Substitutions in a minibinder against adenosyl-chloride synthase

A phenylalanine on a surface strand marks the site that this 75-residue minibinder covers on adenosyl-chloride synthase from Chloroflexota. Leucine, proline and isoleucine extend the nonpolar surface across neighbouring strands, among glutamines and charged residues. All structures and binding outcomes here are computed predictions, and none comes from an experiment.

Target sequence: MNIITILTDFGLQDGYPGVMKGVIYRIAPSVQIVDISHQVPPQNISRGARILERSYAFFPPGTIHIAVVDPGVGTKRRPMAAKIGDYFFVGPDNGIFTAPLLRAEGEGKAIECVELNQPEYWLENVSHVFHGRDIFAPVAAHLANGVALQNLGIPIQNPVLLNLPQAQIFENQILGEITDVDHFGNLSTNIPGNWLSKYSPGNLTFCLGDVIIHGLNKTFGERPEGEWVAFIDSDNYLALAIVNGNAASKAQCGAGTPIIVKIST

Starting binder sequence: MRVRDLSDRELAAFAEREARRRGLDPDLAEFAIRLKAAARDDATPEEREQYRSFARQFRNLTGYRIDRDGRIVRA

Co-folded model of the target and the binder:
């Protein structure tokens, strides 16, 4: 029933995610803990926010999402818990929750944020450098036990928002960009797949610089080896690849490279 | 020259021309309208929030950036 997810930049070498899980289990022994990722590039809040954007809504309503990419730990940034639409979020108020905040606002769903200020819900000795263990993990566990959000802190109105690059949709085209290159050289974009689903696949043309890809494919297997393919990835975003090849190397491109999707009628 | 001193059509034509020099072929008529709206002093809070995305896209497409005075300068 109760799921707690964890997204961090801690990596797996030093046992920090495991310690957070230990703290959670001591308070809420019946929860299921799911790792989204611990391989966010160190201190890269924007990349953490993108991973959360692509993942959080796949979980059941009531899931508690912990996200800790926290270069500001021990400084002025507020420790936060929030109920955003159907989900709870626990972590630093540093923009990592931008995507759920913007989506809930756009859908007219409720947003409640608190600055965490109730040490009875923290570990007894809080370090200056590991709020994930000492504040965020125990707070998430208490939420899973049914502690009301308003008992954890005081309301805040203006959570930090990042300027995550957004694609724009127009009548006859979509303007977006590459957001990530995977280890195979496949290119992720910021163009939601559901923007494309209302068009016939053959009416879409994908332009990455001077590379032109005609038509949206279901999978790689629809094209011969060495050809470019455009498809909707498992996270429901437009992706570009070369069948049995490296798209990023071939196009000499990376994050920030513009993508133009032309929509014919 | 400044974004606010160009008509929608002039801004779109400039951006399309510069994008074509970079091997791109976008249609920027509506993009220019939205960028100018977000750049105005009377922009809504929603438009101001979106300004950074439009300005980033302008730079990505054209190779020009918009400085804090609204001037179009080579990036």
């Amino acid at each position: 029933m109760n799921i707690i997810t964890i997204l961090t930049d801690f990596g797996l070498q030093d046992g920090y995610p495991g310690v957070m899980k230990g703290v959670i289990y001591r308070i809420a022994p019946s929860v299921q803990i799911v790792d989204i990722s611990h391989q966010v590039p160190p201190q890269n809040i924007s990349r953490g926010a993108r991973i959360l954007e692509r993942s959080y809504a796949f979980f059941p309503p009531g899931t508690i999402h912990i996200a800790v990419v926290d270069p500001g730990v021990g400084t002025k940034r507020r420790p936060m818990a929030a109920k955003i639409g159907d989900y709870f979020f626990v972590g630093p108020d540093n923009g990592i929750f931008t995507a759920p905040l913007l989506r809930a606002e756009g859908e007219g769903k409720a947003i409640e944020c608190v600055e965490l200020n109730q040490p009875e819900y923290w570990l007894e000795n809080v370090s200056h450098v590991f709020h994930g263990r000492d504040i965020f993990a125990p707070v998430a566990a208490h939420l899973a036990n049914g502690v009301a959000l308003q008992n954890l802190g005081i309301p805040i109105q203006n959570p930090v928002l990042l300027n995550l690059p957004q694609a724009q949709i127009f009548e006859n085209q979509i303007l977006g960009e590459i957001t990530d290159v995977d280890h195979f050289g496949n290119l992720s974009t910021n163009i939601p797949g559901n923007w494309l689903s209302k068009y016939s696949p053959g009416n879409l043309t994908f332009c990455l610089g001077d590379v032109i890809i005609h038509g949206l494919n279901k999978t790689f297997g629809e094209r011969p080896e060495g050809e470019w393919v455009a498809f909707i990835d498992s996270d429901n975003y437009l992706a570009l690849a070369i069948v049995n090849g490296n798209a990023a190397s071939k196009a000499q491109c990376g994050a920030g490279t513009p993508i133009i999707v032309k929509i014919s009628t | 020259m400044r974004v606010r001193d160009l008509s929608d059509r002039e801004l779109a034509a400039f951006a399309e021309r510069e994008a074509r020099r970079r091997g791109l072929d976008p249609d920027l008529a509506e993009f220019a309208i939205r960028l100018k709206a977000a750049a105005r002093d009377d922009a809504t809070p929603e438009e101001r929030e979106q300004y950074r995305s439009f300005a980033r896209q302008f730079r990505n497409l054209t190779g020009y950036r918009i400085d804090r005075d609204g001037r179009i300068v080579r990036a």

The binder loop from Leu24 to Asp27 initially meets target Gly209, Ile260, Lys262 and Gln173. The binder's second helix rests on target Phe170 and Leu175, and its third runs past Pro165, Gln168, Glu177 and Pro258. Each mutant is built on the running best, at first the starting design. All substitutions are in the binder, and all residues numbered above 75 belong to the target.

Judged against the running best, L24Y confers improved predicted binding. Leu24, in the binder loop, lies only against target Gly209. The tyrosine also reaches Leu208, Pro258 and Ile260 and hydrogen bonds to the backbone of Gly209 and Pro258, while binder Leu61 settles onto Pro258. A broad ring with a polar tip probably suits this mix of nonpolar surface and accessible backbone. L24Y is carried forward.

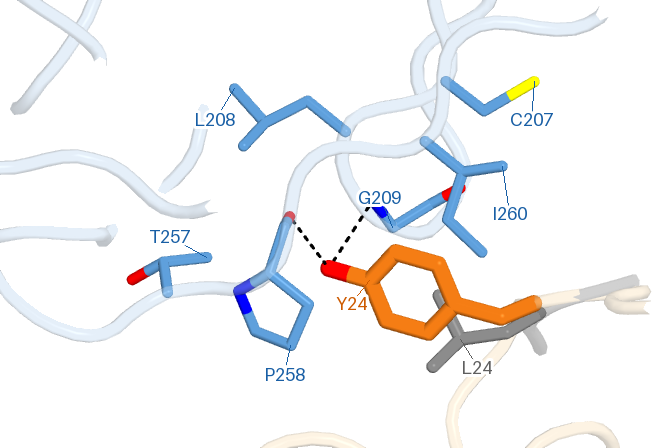
L24Y near target Leu208, Gly209, Pro258 and Ile260, with the old side chain gray, the new one orange and target residues blue. Throughout, dashed lines are the polar contacts of just the one model drawn; the description keeps to bonds found in a majority of the models.

Predicted affinity for R22E with S53G is severely compromised. Binder Arg22, in the first helix, only grazes target Gly209, and Ser53, in the third, lightly brushes Asn163, Gln166 and Gln168. The mutant cannot be placed reliably on the target, which such slight contacts do not explain. Glycine may loosen the helix, or the charge reversal may be responsible.

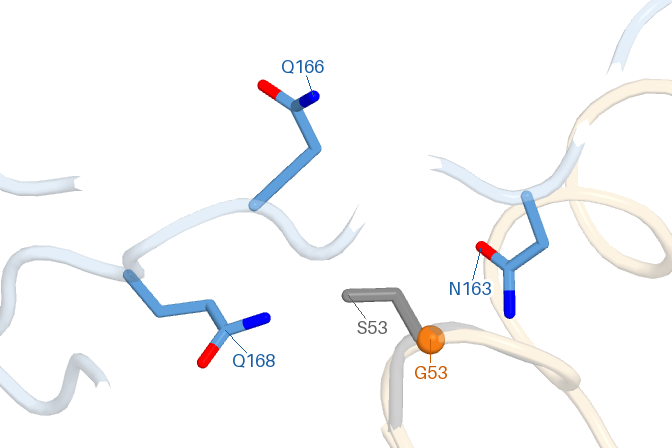
S53G overlaid on the earlier design's pose, near target Asn163, Gln166 and Gln168.

In the D27S mutant, the modelled bond with the target is far weaker than in the running best. Binder Asp27 forms a backbone hydrogen bond with target Gln173, and with serine no dependable complex emerges. Serine has the same backbone, so the aspartate side chain may help shape the loop or complement nearby target Lys262.

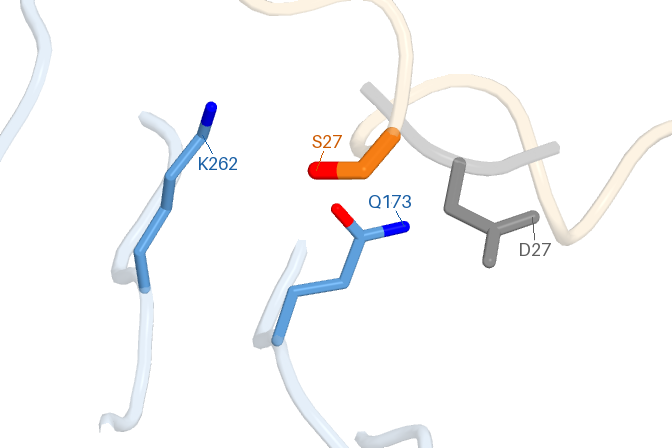
D27S superimposed on the earlier pose, beside target Gln173 and Lys262.

Compared with the running best, L28F with F54R confers greatly diminished predicted binding. Binder Leu28 sits at the fringe of target Leu175, and Phe54 lies against Gln168. The mutant's position on the target is uncertain. Crowding by the new ring and the cost of a charge in a packed position are both plausible causes.

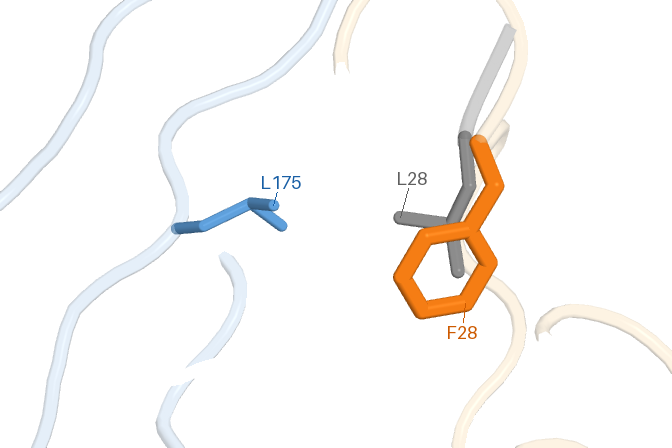
L28F laid onto the earlier pose, next to target Leu175.

Predicted affinity for L61Y is compromised. Leu61, in the binder's third helix, touches target Pro258, and tyrosine adds Leu175, Ile260 and a hydrogen bond to the Ile259 backbone. Binder Glu49 and Ser53 also gain contacts, but Tyr24 loses Leu208 and its backbone hydrogen bonds. The two tyrosines may compete for the surface around Pro258.

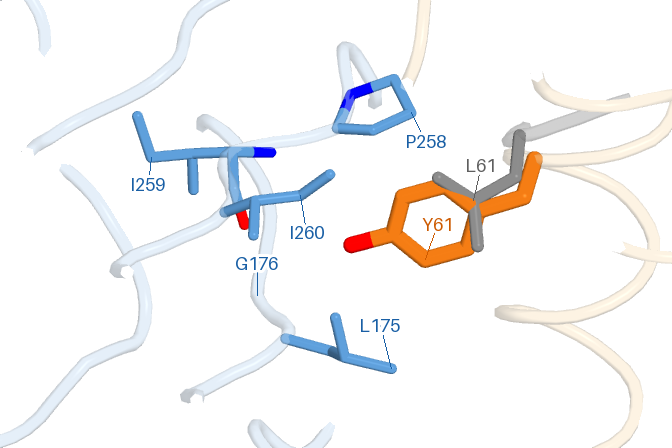
L61Y among target Leu175, Pro258, Ile259 and Ile260.

In the mutant carrying D25E and E30Y, computed binding is far weaker than in the running best. Binder Asp25 holds target Lys262 through a salt bridge and a backbone hydrogen bond, and Glu30 leans on Phe170. No trustworthy arrangement is found for the mutant. The longer glutamate may misplace the charge, though the bulky tyrosine could equally be the cause.

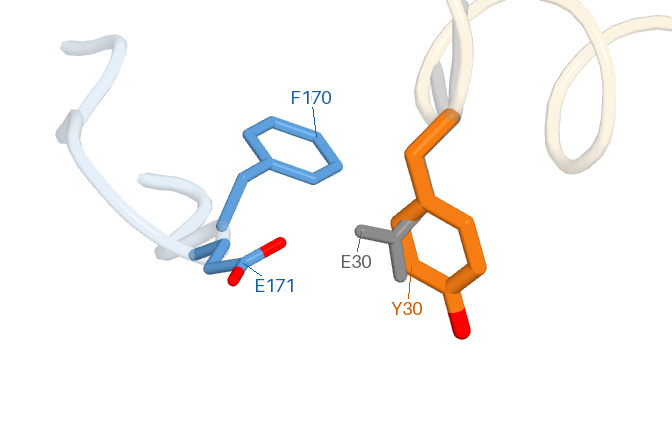
E30Y beside target Phe170 and Glu171.

Judged against the running best, D27V confers sharply diminished predicted binding. Where Asp27 made its backbone hydrogen bond with target Gln173, the valine mutant has no well-defined interface. A branched nonpolar residue thus fares like the small polar serine, suggesting that the loop depends on something particular to aspartate.

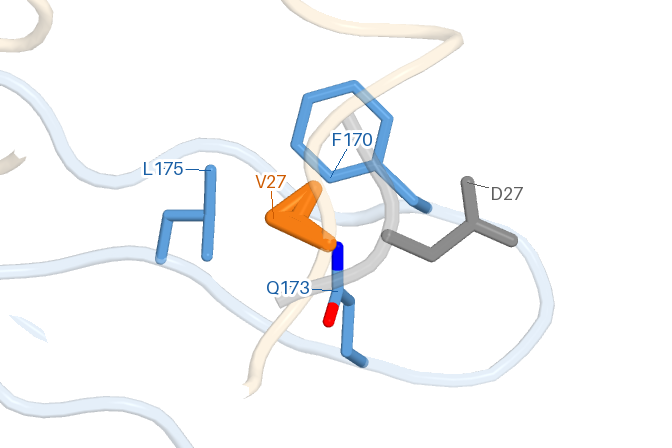
D27V overlaid on the earlier pose, near target Phe170, Gln173 and Leu175.

Expected affinity for E30F with E49F is compromised. Binder Phe30 lies on target Phe170 as the glutamate did, and Phe49 presses against Leu102 and Leu161, which Glu49 only skimmed. Binder Tyr24 again loses Leu208 and its backbone hydrogen bonds. The added nonpolar surface brings no net benefit, and the share of each substitution is unknown.

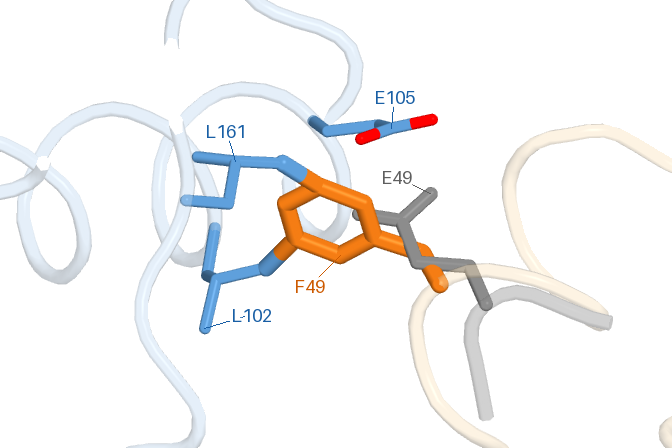
E49F near target Leu102, Glu105 and Leu161.

In the Y24F mutant, the predicted bond with the target is weaker than in the running best. The ring stays on target Gly209 and Pro258 but gives up the hydrogen bonds to their backbone, along with Leu208 and Ile260. Elsewhere, binder Glu49 and Ser53 gain contacts, while Glu46 approaches the like-charged target Glu105. Since only the hydroxyl is removed, it appears to contribute to tyrosine's advantage.

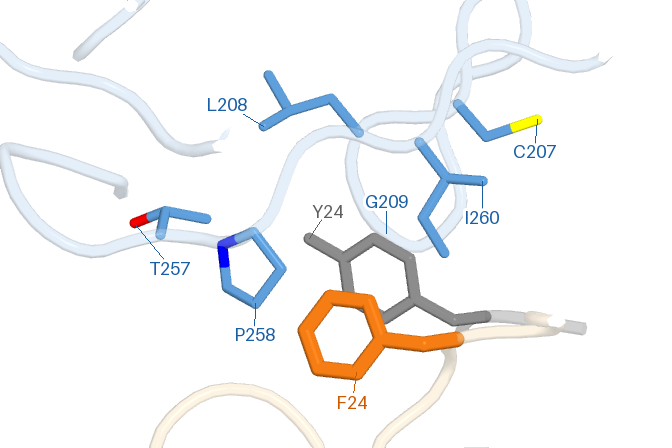
Y24F beside target Leu208, Gly209, Pro258 and Ile260.

Relative to the running best, F31R confers greatly diminished computed binding. Phe31, in the binder's second helix, spans target Phe170 and Leu175, and the mutant finds no convincing placement. Arginine probably fits poorly because this nonpolar patch offers nothing to replace the water around its charge.

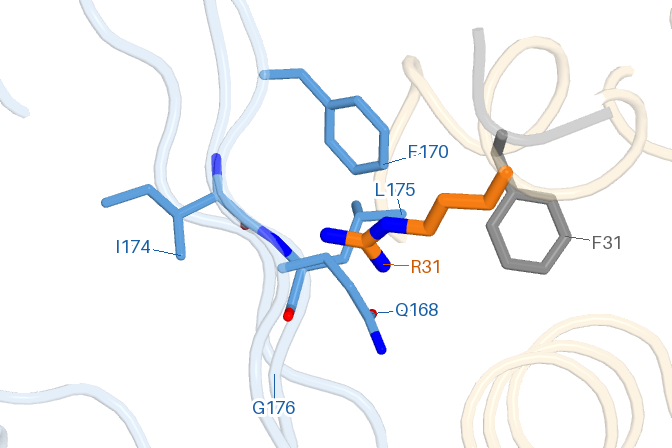
F31R superimposed on the earlier pose, near target Gln168, Phe170 and Leu175.

Predicted affinity for D25Q with D27H is severely compromised. The pair replaces the loop aspartates that engage target Lys262 and Gln173, leaving the bound geometry unresolved. Neutral glutamine cannot form the salt bridge, but the earlier substitutions at position 27 suggest that losing Asp27 could be enough by itself.

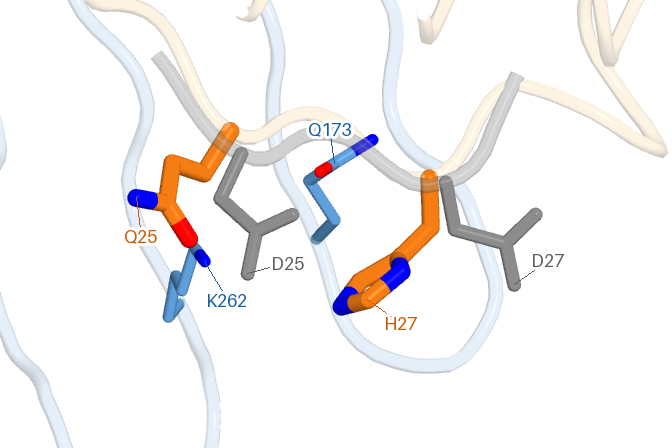
D25Q and D27H beside target Gln173 and Lys262.

In the mutant combining D27A and L61R, modelled binding is far weaker than in the running best. Neither the backbone hydrogen bond with target Gln173 nor the contact with Pro258 can be followed, because the complex is no longer reliably defined. The outcome matches every other replacement of Asp27, so it says little about arginine at position 61.

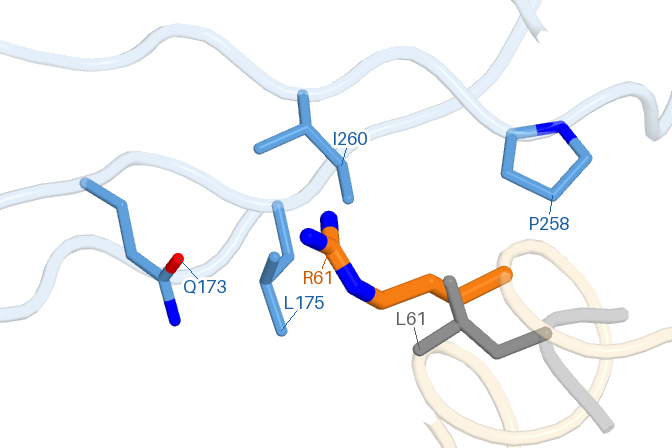
L61R laid onto the earlier pose, near target Leu175, Pro258 and Ile260.

Judged against the running best, F31L with R34L confers diminished predicted binding. Binder Leu34 stays against target Phe170, as the arginine did, but Leu31 leaves Phe170 and scarcely reaches Leu175. Binder Tyr24 also loses Leu208 and its backbone hydrogen bonds. Leucine is probably too small for position 31, although R34L may contribute.

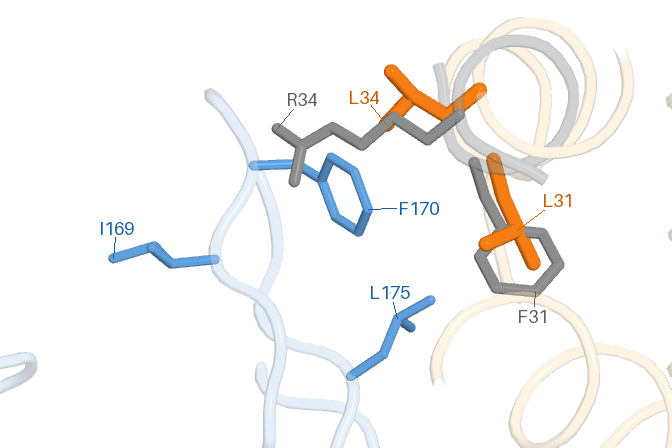
F31L and R34L near target Ile169, Phe170 and Leu175.

Predicted affinity for F54L with Q57L is greatly improved. In the binder's third helix, Leu54 keeps the contact with target Gln168. Leu57 gives up the glutamine's hydrogen bond to the Leu175 backbone, stays against Gln168 and Leu175, and adds Gly176. Binder Arg34 and Gln50 now hydrogen bond to Gln168.

Leucine at 57 plausibly matches the nonpolar Leu175 better, and a smaller residue at 54 may give polar partners access to Gln168, but neither substitution is tested alone. The gain comes even though binder Glu30 nears the like-charged target Glu171 and Tyr24 loses Leu208 and its backbone hydrogen bonds, so that loss need not explain the earlier setbacks. Both substitutions join L24Y in the running best.

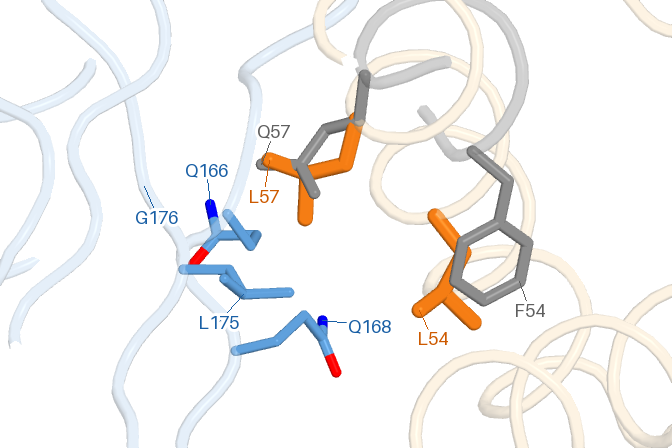
F54L and Q57L among target Gln166, Gln168, Leu175 and Gly176.

In the mutant with Y24F and R56K, the computed bond with the target is weaker than in the new running best. Binder Phe24 touches target Gly209 and Pro258, just as Tyr24 now does. Lys56 retains Pro165 and the salt bridge to Glu177 but lacks arginine's packing against that glutamate. This may matter, though Y24F was already unfavorable alone.

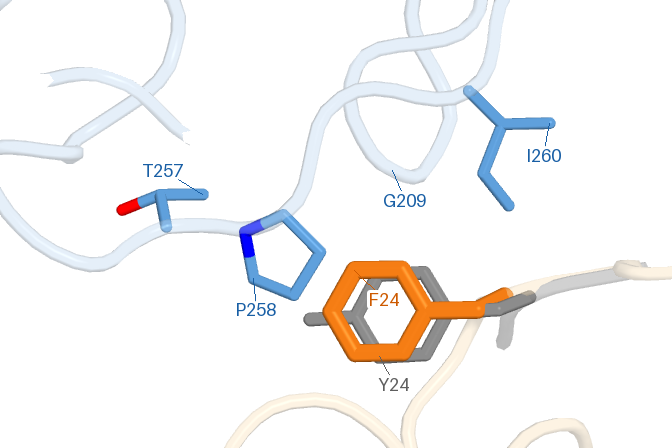
Y24F near target Gly209, Thr257, Pro258 and Ile260.

Compared with the running best, R52M with L61Y confers diminished predicted binding. Binder Met52 rests on target Asn163 as the arginine did. Tyr61 extends beyond Pro258 to Leu175 and Ile260 and hydrogen bonds to the backbone of Gly176 and Ile259. These added contacts do not account for the decline.

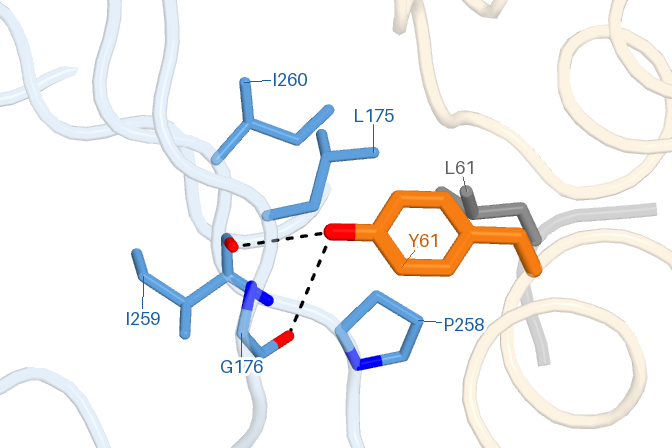
L61Y beside target Leu175, Gly176, Pro258, Ile259 and Ile260.

Expected affinity for L28M with R52H is essentially unaltered. Binder Met28 remains at the margin of target Leu175, like the leucine, while His52 keeps the contact with Asn163 and adds a hydrogen bond to its backbone. Both positions seem to allow some variation, unless opposing effects cancel. Neither substitution is carried forward.

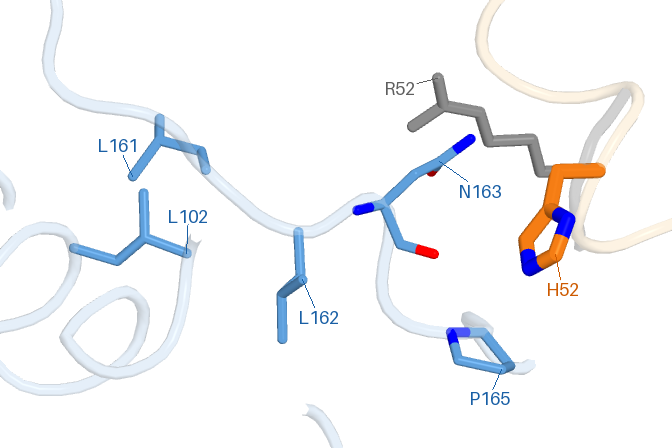
R52H near target Leu161, Asn163 and Pro165.

In the L61Y mutant, now built on the design with Leu54 and Leu57, predicted binding is weaker than in the running best. Tyrosine again adds target Leu175, Ile260 and the Ile259 backbone hydrogen bond, while binder Asn60 loses its contact with Pro258. In both backgrounds, the large ring may disturb its neighbours by more than its own contacts repay.

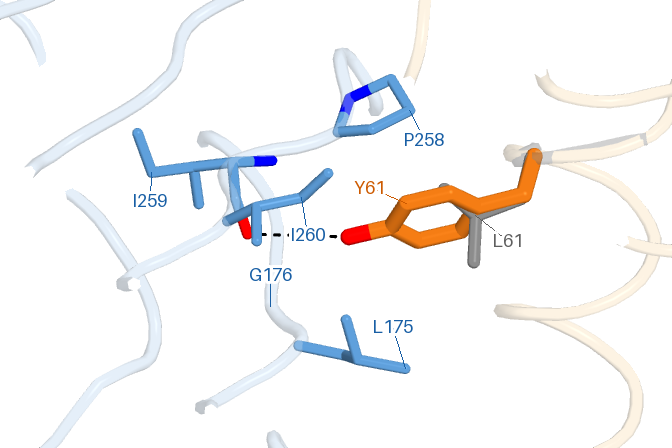
L61Y against target Leu175, Pro258, Ile259 and Ile260.

The best design of the series carries L24Y, F54L and Q57L. It is predicted to bind far better than the starting design, and its interface is modelled with confidence.

Final binder sequence: MRVRDLSDRELAAFAEREARRRGYDPDLAEFAIRLKAAARDDATPEEREQYRSLARLFRNLTGYRIDRDGRIVRA

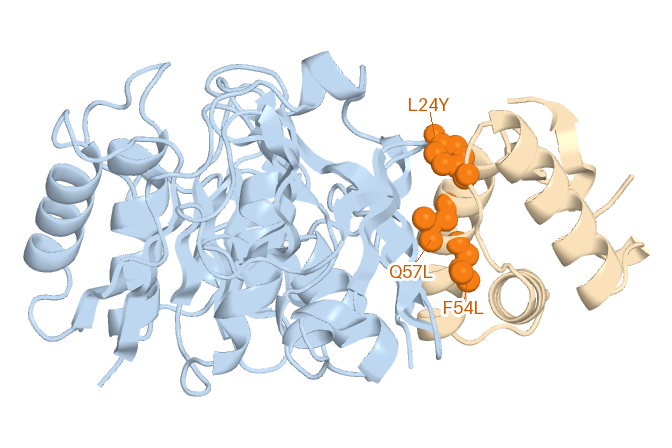
The final complex, with the target pale blue, the binder pale orange and side chains that differ from the start as orange spheres.

For this target, the predictions favor a nonpolar centre with closely matched side-chain sizes. Binder Phe31 covers target Phe170 and Leu175, the Leu54 and Leu57 pair lies over Gln168 and Leu175, and Leu61 rests on Pro258. In the binder loop, they favor tyrosine at 24 over leucine or phenylalanine, and aspartate at 27 over every alternative tried. The best design surrounds this centre with polar partners, none tested in isolation: Asp25 for target Lys262, Arg56 for Glu177, Arg34 and Gln50 for Gln168, and Ser53 and Asn60 for the target backbone.

The predictions disfavor replacing Asp27, putting arginine at 31 and enlarging Leu61 to tyrosine. Evidence against glycine at 53, arginine at 54, leucine at 31 and aromatic residues at 28, 30 and 49 is less direct, because each appears only with another substitution. Additional contacts alone do not ensure better predicted binding at this site.